The starting design was a 67-residue minibinder of three helices, set against the tRNA(adenine(34)) deaminase of Spiroplasma.

Target sequence: MKKKLLNILKDLTEQTKNSQDIPVAAIIIDDDGNVLSQACNTRVKNNSLIEHAEINALTSAVDKVKSFHLEKYKIVTTLEPCLMCLGAIEQAYISEVIYIVDNHKLGPLTCQMLDKSTSRLKITKWNDIEVEEYFISELKNFFKNLRDQGDDKYGRN

Starting binder sequence: SLEMARRRAMLSIRVAYDGGPPVGMREVENKLEELFRRFAAENPDTPENEQRFRELVDKLLDKYGVF

Computed backbone of the complex, before any changes:
């Protein structure tokens, strides 16, 4: 099960190389590990501010099951979801987030910002050092390339 | 140029905080500006020094857990 999911996630982060999107992937699975939907970041590809992997996967899942209620499903992400995506995951009633890479910046992890007295979302770290190092390496390479040779078209200066 | 390297580093920080709360982003940005000002004051703008500056930026960002 985990090997199949890992191969899908690696394929998805590879797809971001064609569009210079941050290499993040998400898949939505049932309790048996069957894949309902899968996505990568397409923010740059589609010039769409909020098209993170998690948003794309949720949108596809809702379309497939014809319901906004995904209580039976879990989401697996290569990077800890940002605050926007965590809110979307909660609005879809997703039962669990399983993430691989911590989003380590100054300040608390985004998942630690949830009020556990009001949230039913279970949050689980994948806990495999080799898997984590693979996706950390992809993220580090993306940002190093952005710093070394990035195009100003991201327009943040 | 050193200025271009600074601009790209600043952009990369902001992209790394995209979609999340920018908690701590201003402190990382301030540390980058401080590094640039000190480095640029002591080092002429050459390709060799641009590379040295980029290496210092990589170490700074790694220290703060920013990709």
């Amino acid at each position: 099960m985990k090997k199949k999911l890992l191969n899908i996630l690696k394929d998805l982060t590879e797809q971001t190389k064609n569009s210079q999107d941050i290499p993040v992937a998400a898949i939505i699975i049932d309790d048996d590990g069957n894949v309902l939907s899968q996505a990568c970041n397409t923010r740059v590809k589609n010039n769409s501010l909020i098209e993170h992997a998690e948003i794309n996967a949720l949108t596809s899942a809702v379309d497939k099951v014809k319901s906004f209620h995904l209580e039976k499903y879990k989401i697996v992400t290569t990077l800890e979801p940002c605050l926007m995506c965590l809110g979307a995951i909660e609005q879809a009633y997703i039962s669990e987030v399983i993430y691989i890479v911590d989003n380590h910046k100054l300040g608390p992890l985004t998942c630690q910002m949830l009020d556990k007295s009001t949230s039913r979302l279970k949050i689980t770290k994948w806990n495999d050092i080799e898997v984590e190092e693979y996706f950390i390496s992809e993220l580090k390479n993306f940002f190093k390339n952005l710093r070394d040779q990035g195009d100003d078209k991201y327009g943040r200066n | 140029s050193l200025e271009m390297a600074r601009r790209r580093a600043m952009l990369s920080i902001r992209v790394a905080y995209d979609g999340g709360p920018p908690v701590g982003m201003r402190e990382v940005e301030n540390k980058l500006e401080e590094l640039f000002r000190r480095f640029a004051a002591e080092n002429p703008d050459t390709p060799e020094n641009e590379q040295r500056f980029r290496e210092l930026v990589d170490k700074l960002l790694d220290k703060y857990g920013v990709f």

Helix 1 of the binder lay along the target's C-terminal helix and tail, with V15 against target I22, F143 and L146. In the following loop, binder D18 formed a salt bridge with target R43. Helix 3 presented D58 and D62 to the target's K140, K144 and R147, and the terminal F67 rested against target L79, L139 and F143. All structures and changes in binding described here were computed, not measured.

Trial 1 made R14W+G19A+F67R, and the bottom line was much poorer predicted binding. The variant could not be placed reliably on the target. Binder R14 had made no steady contact, but G19 had hydrogen-bonded through its backbone to target L83 and M84, and F67 had covered a hydrophobic patch. A charged arginine probably suited that patch badly, though the added methyl at position 19 may also have mattered.

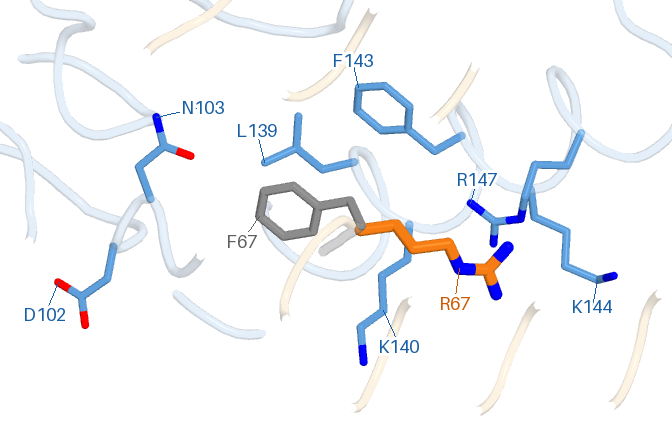
F67R laid onto the earlier pose near target L139, F143 and R147, with the old side chain gray, the new one orange and target residues blue. Throughout, dashed lines are the polar contacts of just the one model drawn; the description keeps to bonds found in a majority of the models.

In trial 2, predicted affinity for the R8N+G20M+G24F variant stayed about the same. Binder R8 had reached along target residues 147 to 150, whereas the shorter asparagine engaged only R147. M20 gained contact with target C82 and T110, and F24 merely grazed K105 and L106. Gains and losses may have cancelled, and the starting design remained the current lead.

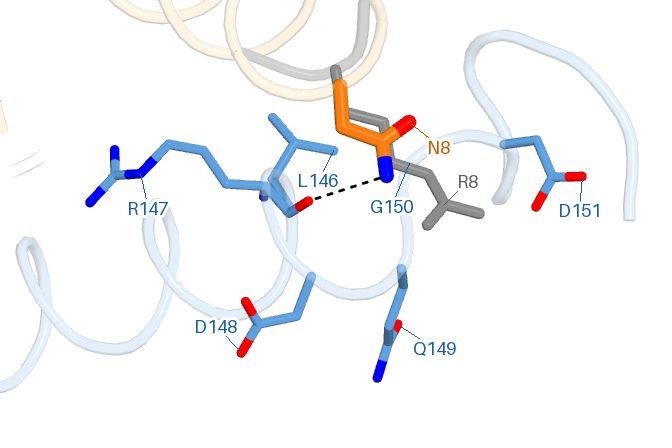
R8N beside the target stretch from L146 to D151.

Bearing G24R+D58S+F67V, the binder of trial 3 was predicted to bind far less strongly, and no dependable model of the complex emerged. Serine could not reproduce the salt bridges from binder D58 to target K144 and R147, valine offered much less surface than the F67 ring, and R24 added positive charge to a binder facing a basic surface. Any of these could have contributed.

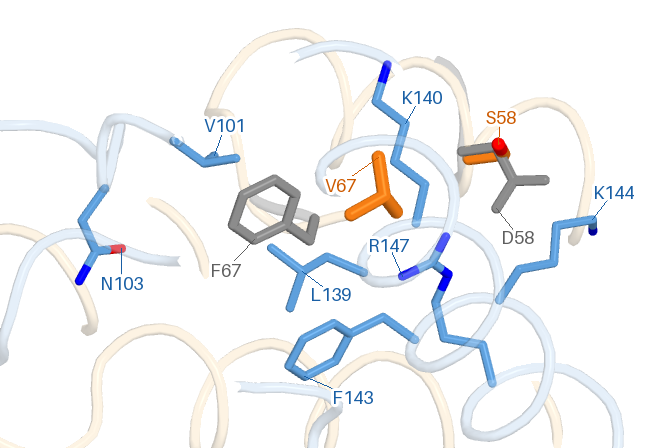
F67V and D58S laid onto the earlier pose, with target L139, F143, K144 and R147.

For A9D+A16V+F67L in trial 4, the computed affinity showed a steep decline from the current lead, with the binding mode left uncertain. Binder A16 had sat against target F143 with its backbone bonded to K105, where a branched side chain might not fit. A9 had only brushed target R147. Leucine kept position 67 hydrophobic, but the other substitutions obscured whether it could stand in for a ring.

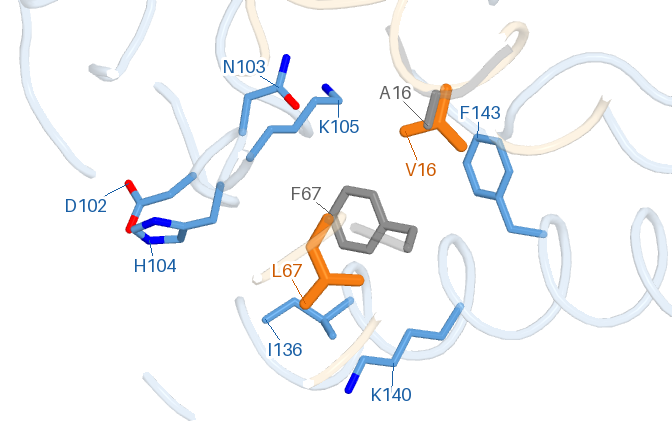
F67L and A16V laid onto the earlier pose, near target K105, K140 and F143.

Trial 5 tested R7N+A9S+D18T, and the upshot was poorer predicted binding. The binder lost the salt bridges from R7 to target D152 and from D18 to target R43, while S9 stayed as peripheral as the alanine. Binder R8 also let go of its backbone hydrogen bonds to target D148 and G150. A new bond from binder S12 to target R147 apparently did not compensate.

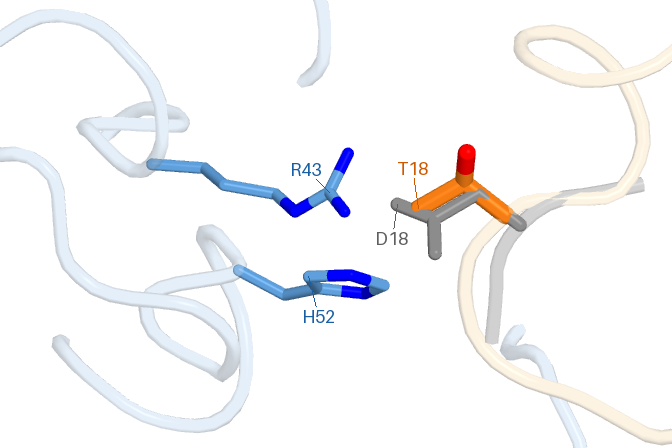
D18T with target R43 and H52.

In trial 6, predicted affinity for P21S+G65Y+F67Y went up. Binder P21 had touched target L83 and M113; serine, which has the amide hydrogen that proline lacks, instead made a backbone hydrogen bond with K105. Y65 lay against target H104 and also bonded to K105 through its backbone, where glycine had hardly made contact. Y67 kept the ring against target L139 and F143, trading L79 for K140. Binder D18 gained a hydrogen bond to target H52 as well. Closer engagement of the H104–K105 loop is a plausible explanation, and all three substitutions were carried forward as the current lead.

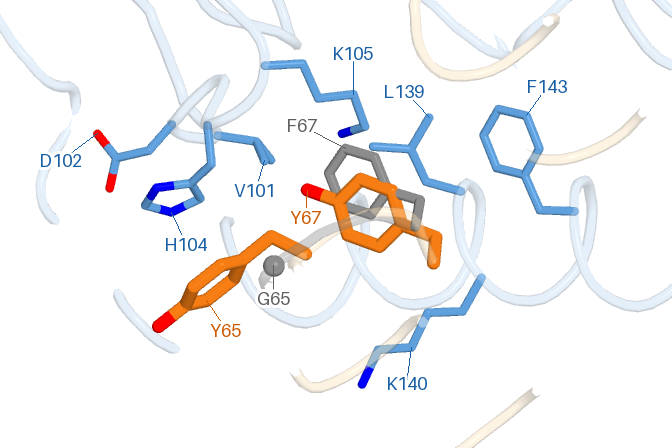
F67Y and G65Y among target H104, K105, L139, K140 and F143.

With R14I+S21H, the trial 7 binder was expected to bind much less strongly. I14 picked up target R156, but H21 lost the backbone bond to K105, the binder shifted, and its D18 parted from target H52. The larger side chain at position 21 may have prevented the loop from approaching closely.

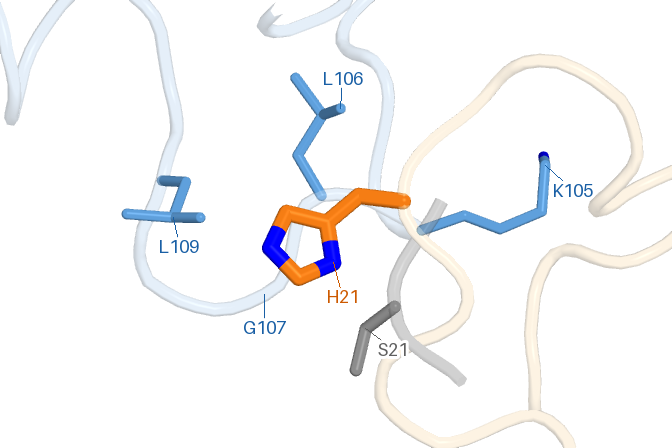
S21H near target K105, L106, G107 and L109.

Trial 8, S12N+V66I, was predicted to fall far below the current lead and gave no trustworthy docked structure. Binder S12 had nestled against target R147 and hydrogen-bonded to it, while V66 had lightly touched K105 and F143. Both replacements were only modestly larger, so one of these sites may have had little room to spare.

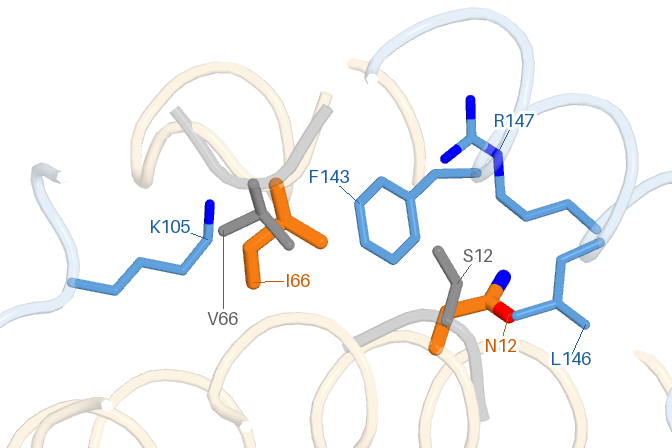
S12N and V66I with target K105, F143, L146 and R147.

For V15T+D58L+Y67K in trial 9, the modelled result was much weaker binding, without a reliable placement. Threonine put a hydroxyl where binder V15 had met target I22, F143 and L146. Leucine removed the charge that paired with target K144 and R147, and lysine replaced a ring with a positive charge near target K140. Each looked chemically mismatched, so none could be singled out.

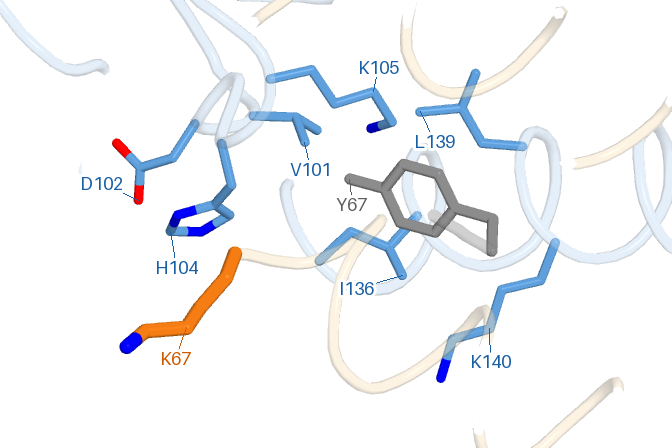
Y67K laid onto the earlier pose, near target I136, L139 and K140.

Predicted affinity for the R8T+A16L variant of trial 10 went down sharply, and its position on the target was unresolved. Threonine lacked the reach with which binder R8 had met target Q149 and the D148 backbone. Since shortening that residue had been tolerated in trial 2, crowding of L16 against target K105 and F143 seemed the likelier cause, although this was not tested alone.

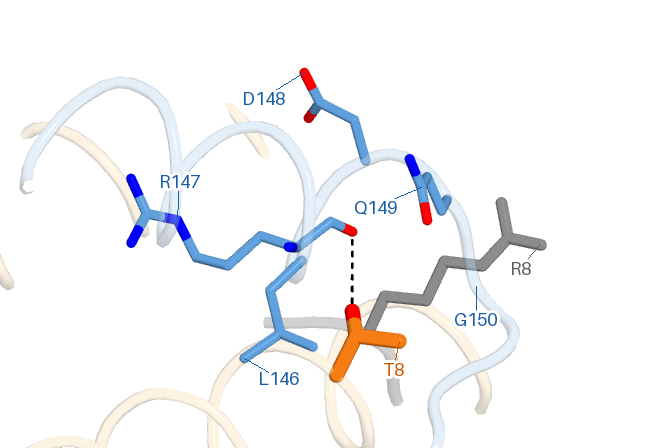
R8T beside target L146 through G150.

Bearing V23E+M25K, the binder of trial 11 was predicted to bind more strongly. Neither helix 2 position made steady contact with the target before or after. The gains came on helix 1, where binder L11 reached target G150, R14 reached N157 and V15 reached F142. Charged residues may have suited helix 2 better and subtly altered the fold, but the contacts did not establish a cause. This variant became the current lead.

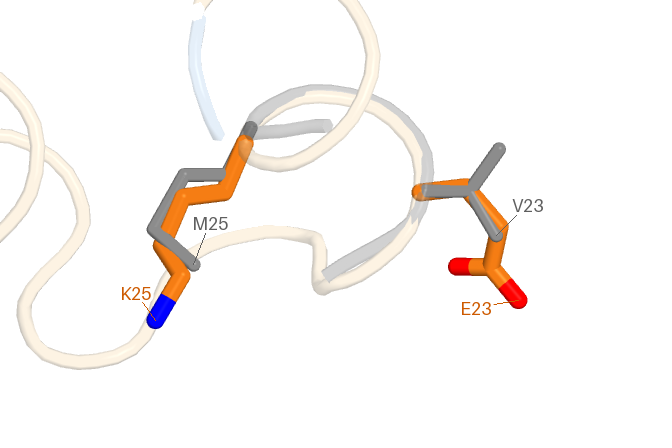
V23E and M25K, with no target residue close enough to be drawn.

In trial 12, D18Q+R54D brought a large predicted decline from the current lead. Q18 still hydrogen-bonded to target R43 and touched I22, but lost the salt bridge and the bond to H52. D54 relieved a like-charge approach to target K144 yet gave up the salt bridge with D148, and binder R8 lost much of its hold on target residues 148 to 150. Losing both charge pairs probably outweighed the relief.

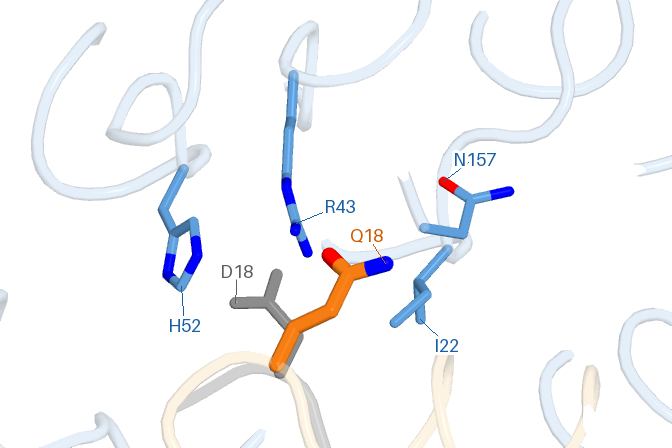
D18Q with target I22, R43, H52 and N157.

Trial 13 introduced R7F+N30D+F36M, which came out as poorer predicted binding. None of these binder positions held a steady target contact on either side of the change; R7 had by now lost its original salt bridge. The interface offered no explanation, though an effect on the binder's own fold was possible.

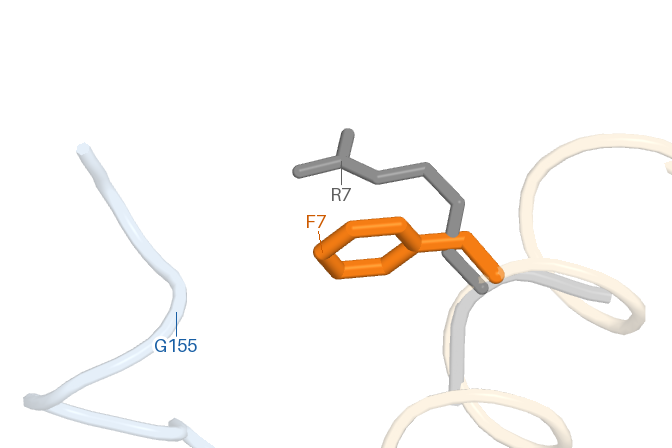
R7F near target G155.

In trial 14, predicted affinity for S12Y+A16T+S21L dropped a long way, and the complex could not be modelled with confidence. Three small binder residues grew at once: S12 against target R147, A16 against K105 and F143, and S21 beside the K105 backbone. Crowding would be consistent with the earlier enlargements at these positions.

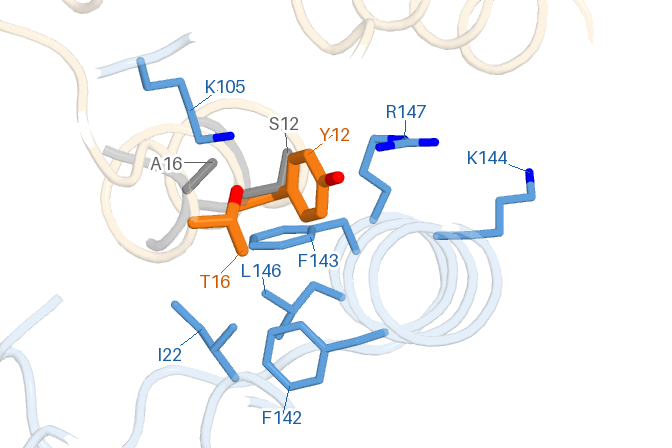
S12Y and A16T laid onto the earlier pose, with target K105, F143, L146 and R147.

Carrying A16E+D58Q+Y67D, the trial 15 binder was expected to bind far more weakly. E16 found a hydrogen bond to target H104 and stayed against F143. Q58 kept a hydrogen bond to target R147 but neither salt bridge. D67 made no steady contact where tyrosine had covered target I136, L139, K140 and F143, suggesting that a small acid could not replace the ring even beside a lysine.

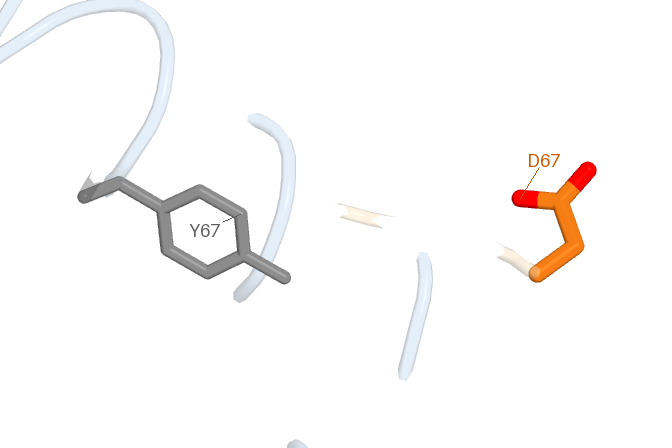
Y67D, with the old binder laid onto the new pose and no target residue close enough to be drawn.

For R7F+P22R+E33R in trial 16, the prediction was an improvement over the current lead. F7 only skimmed target D152, and neither arginine made steady contact. Binder V15 even lost its contact with target F142, so the interface did not explain the gain. Because R7F had also appeared in the weaker trial 13 variant, the difference presumably lay in the accompanying helix 2 substitutions. All three were kept.

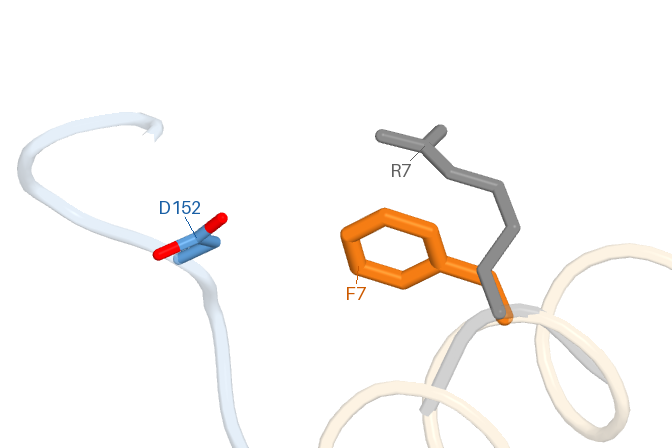
R7F beside target D152.

That variant was the best overall, combining R7F+P21S+P22R+V23E+M25K+E33R+G65Y+F67Y. It had a confidently modelled interface and was predicted to bind far better than the starting design.

Final binder sequence: SLEMARFRAMLSIRVAYDGGSREGKREVENKLRELFRRFAAENPDTPENEQRFRELVDKLLDKYYVY

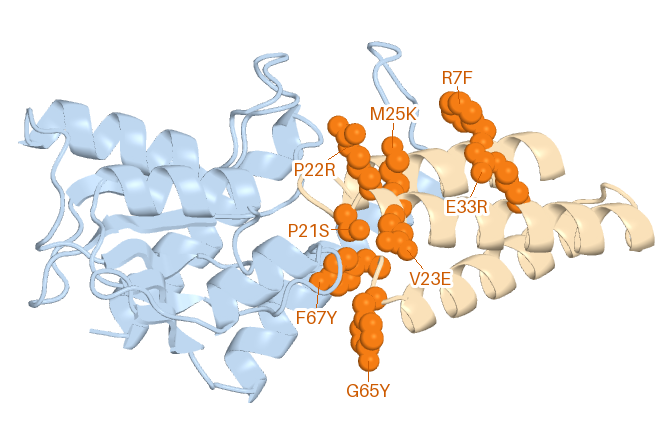
The whole final complex, with the target pale blue, the binder pale orange and the side chains that differ from the start as orange spheres.

For this target, the predictions favor an aromatic residue at binder position 67 against target L139 and F143, with hydrophobic L11 and V15 around target L146. They favor small residues at binder positions 12, 16 and 21, where the target's R147 and K105 come close, and a tyrosine at 65 against target H104. The preferred charges are complementary: binder D18 for target R43, D58 for K144 and R147, D62 for K140, and R54 for D148, with binder R8 reaching the target backbone at D148 and G150. Helix 2 accepted charged residues away from the interface. The predictions argue against removing the terminal ring, enlarging the small residues or neutralizing D18 and D58, although every substitution was tested in combination, so these preferences remain inferences.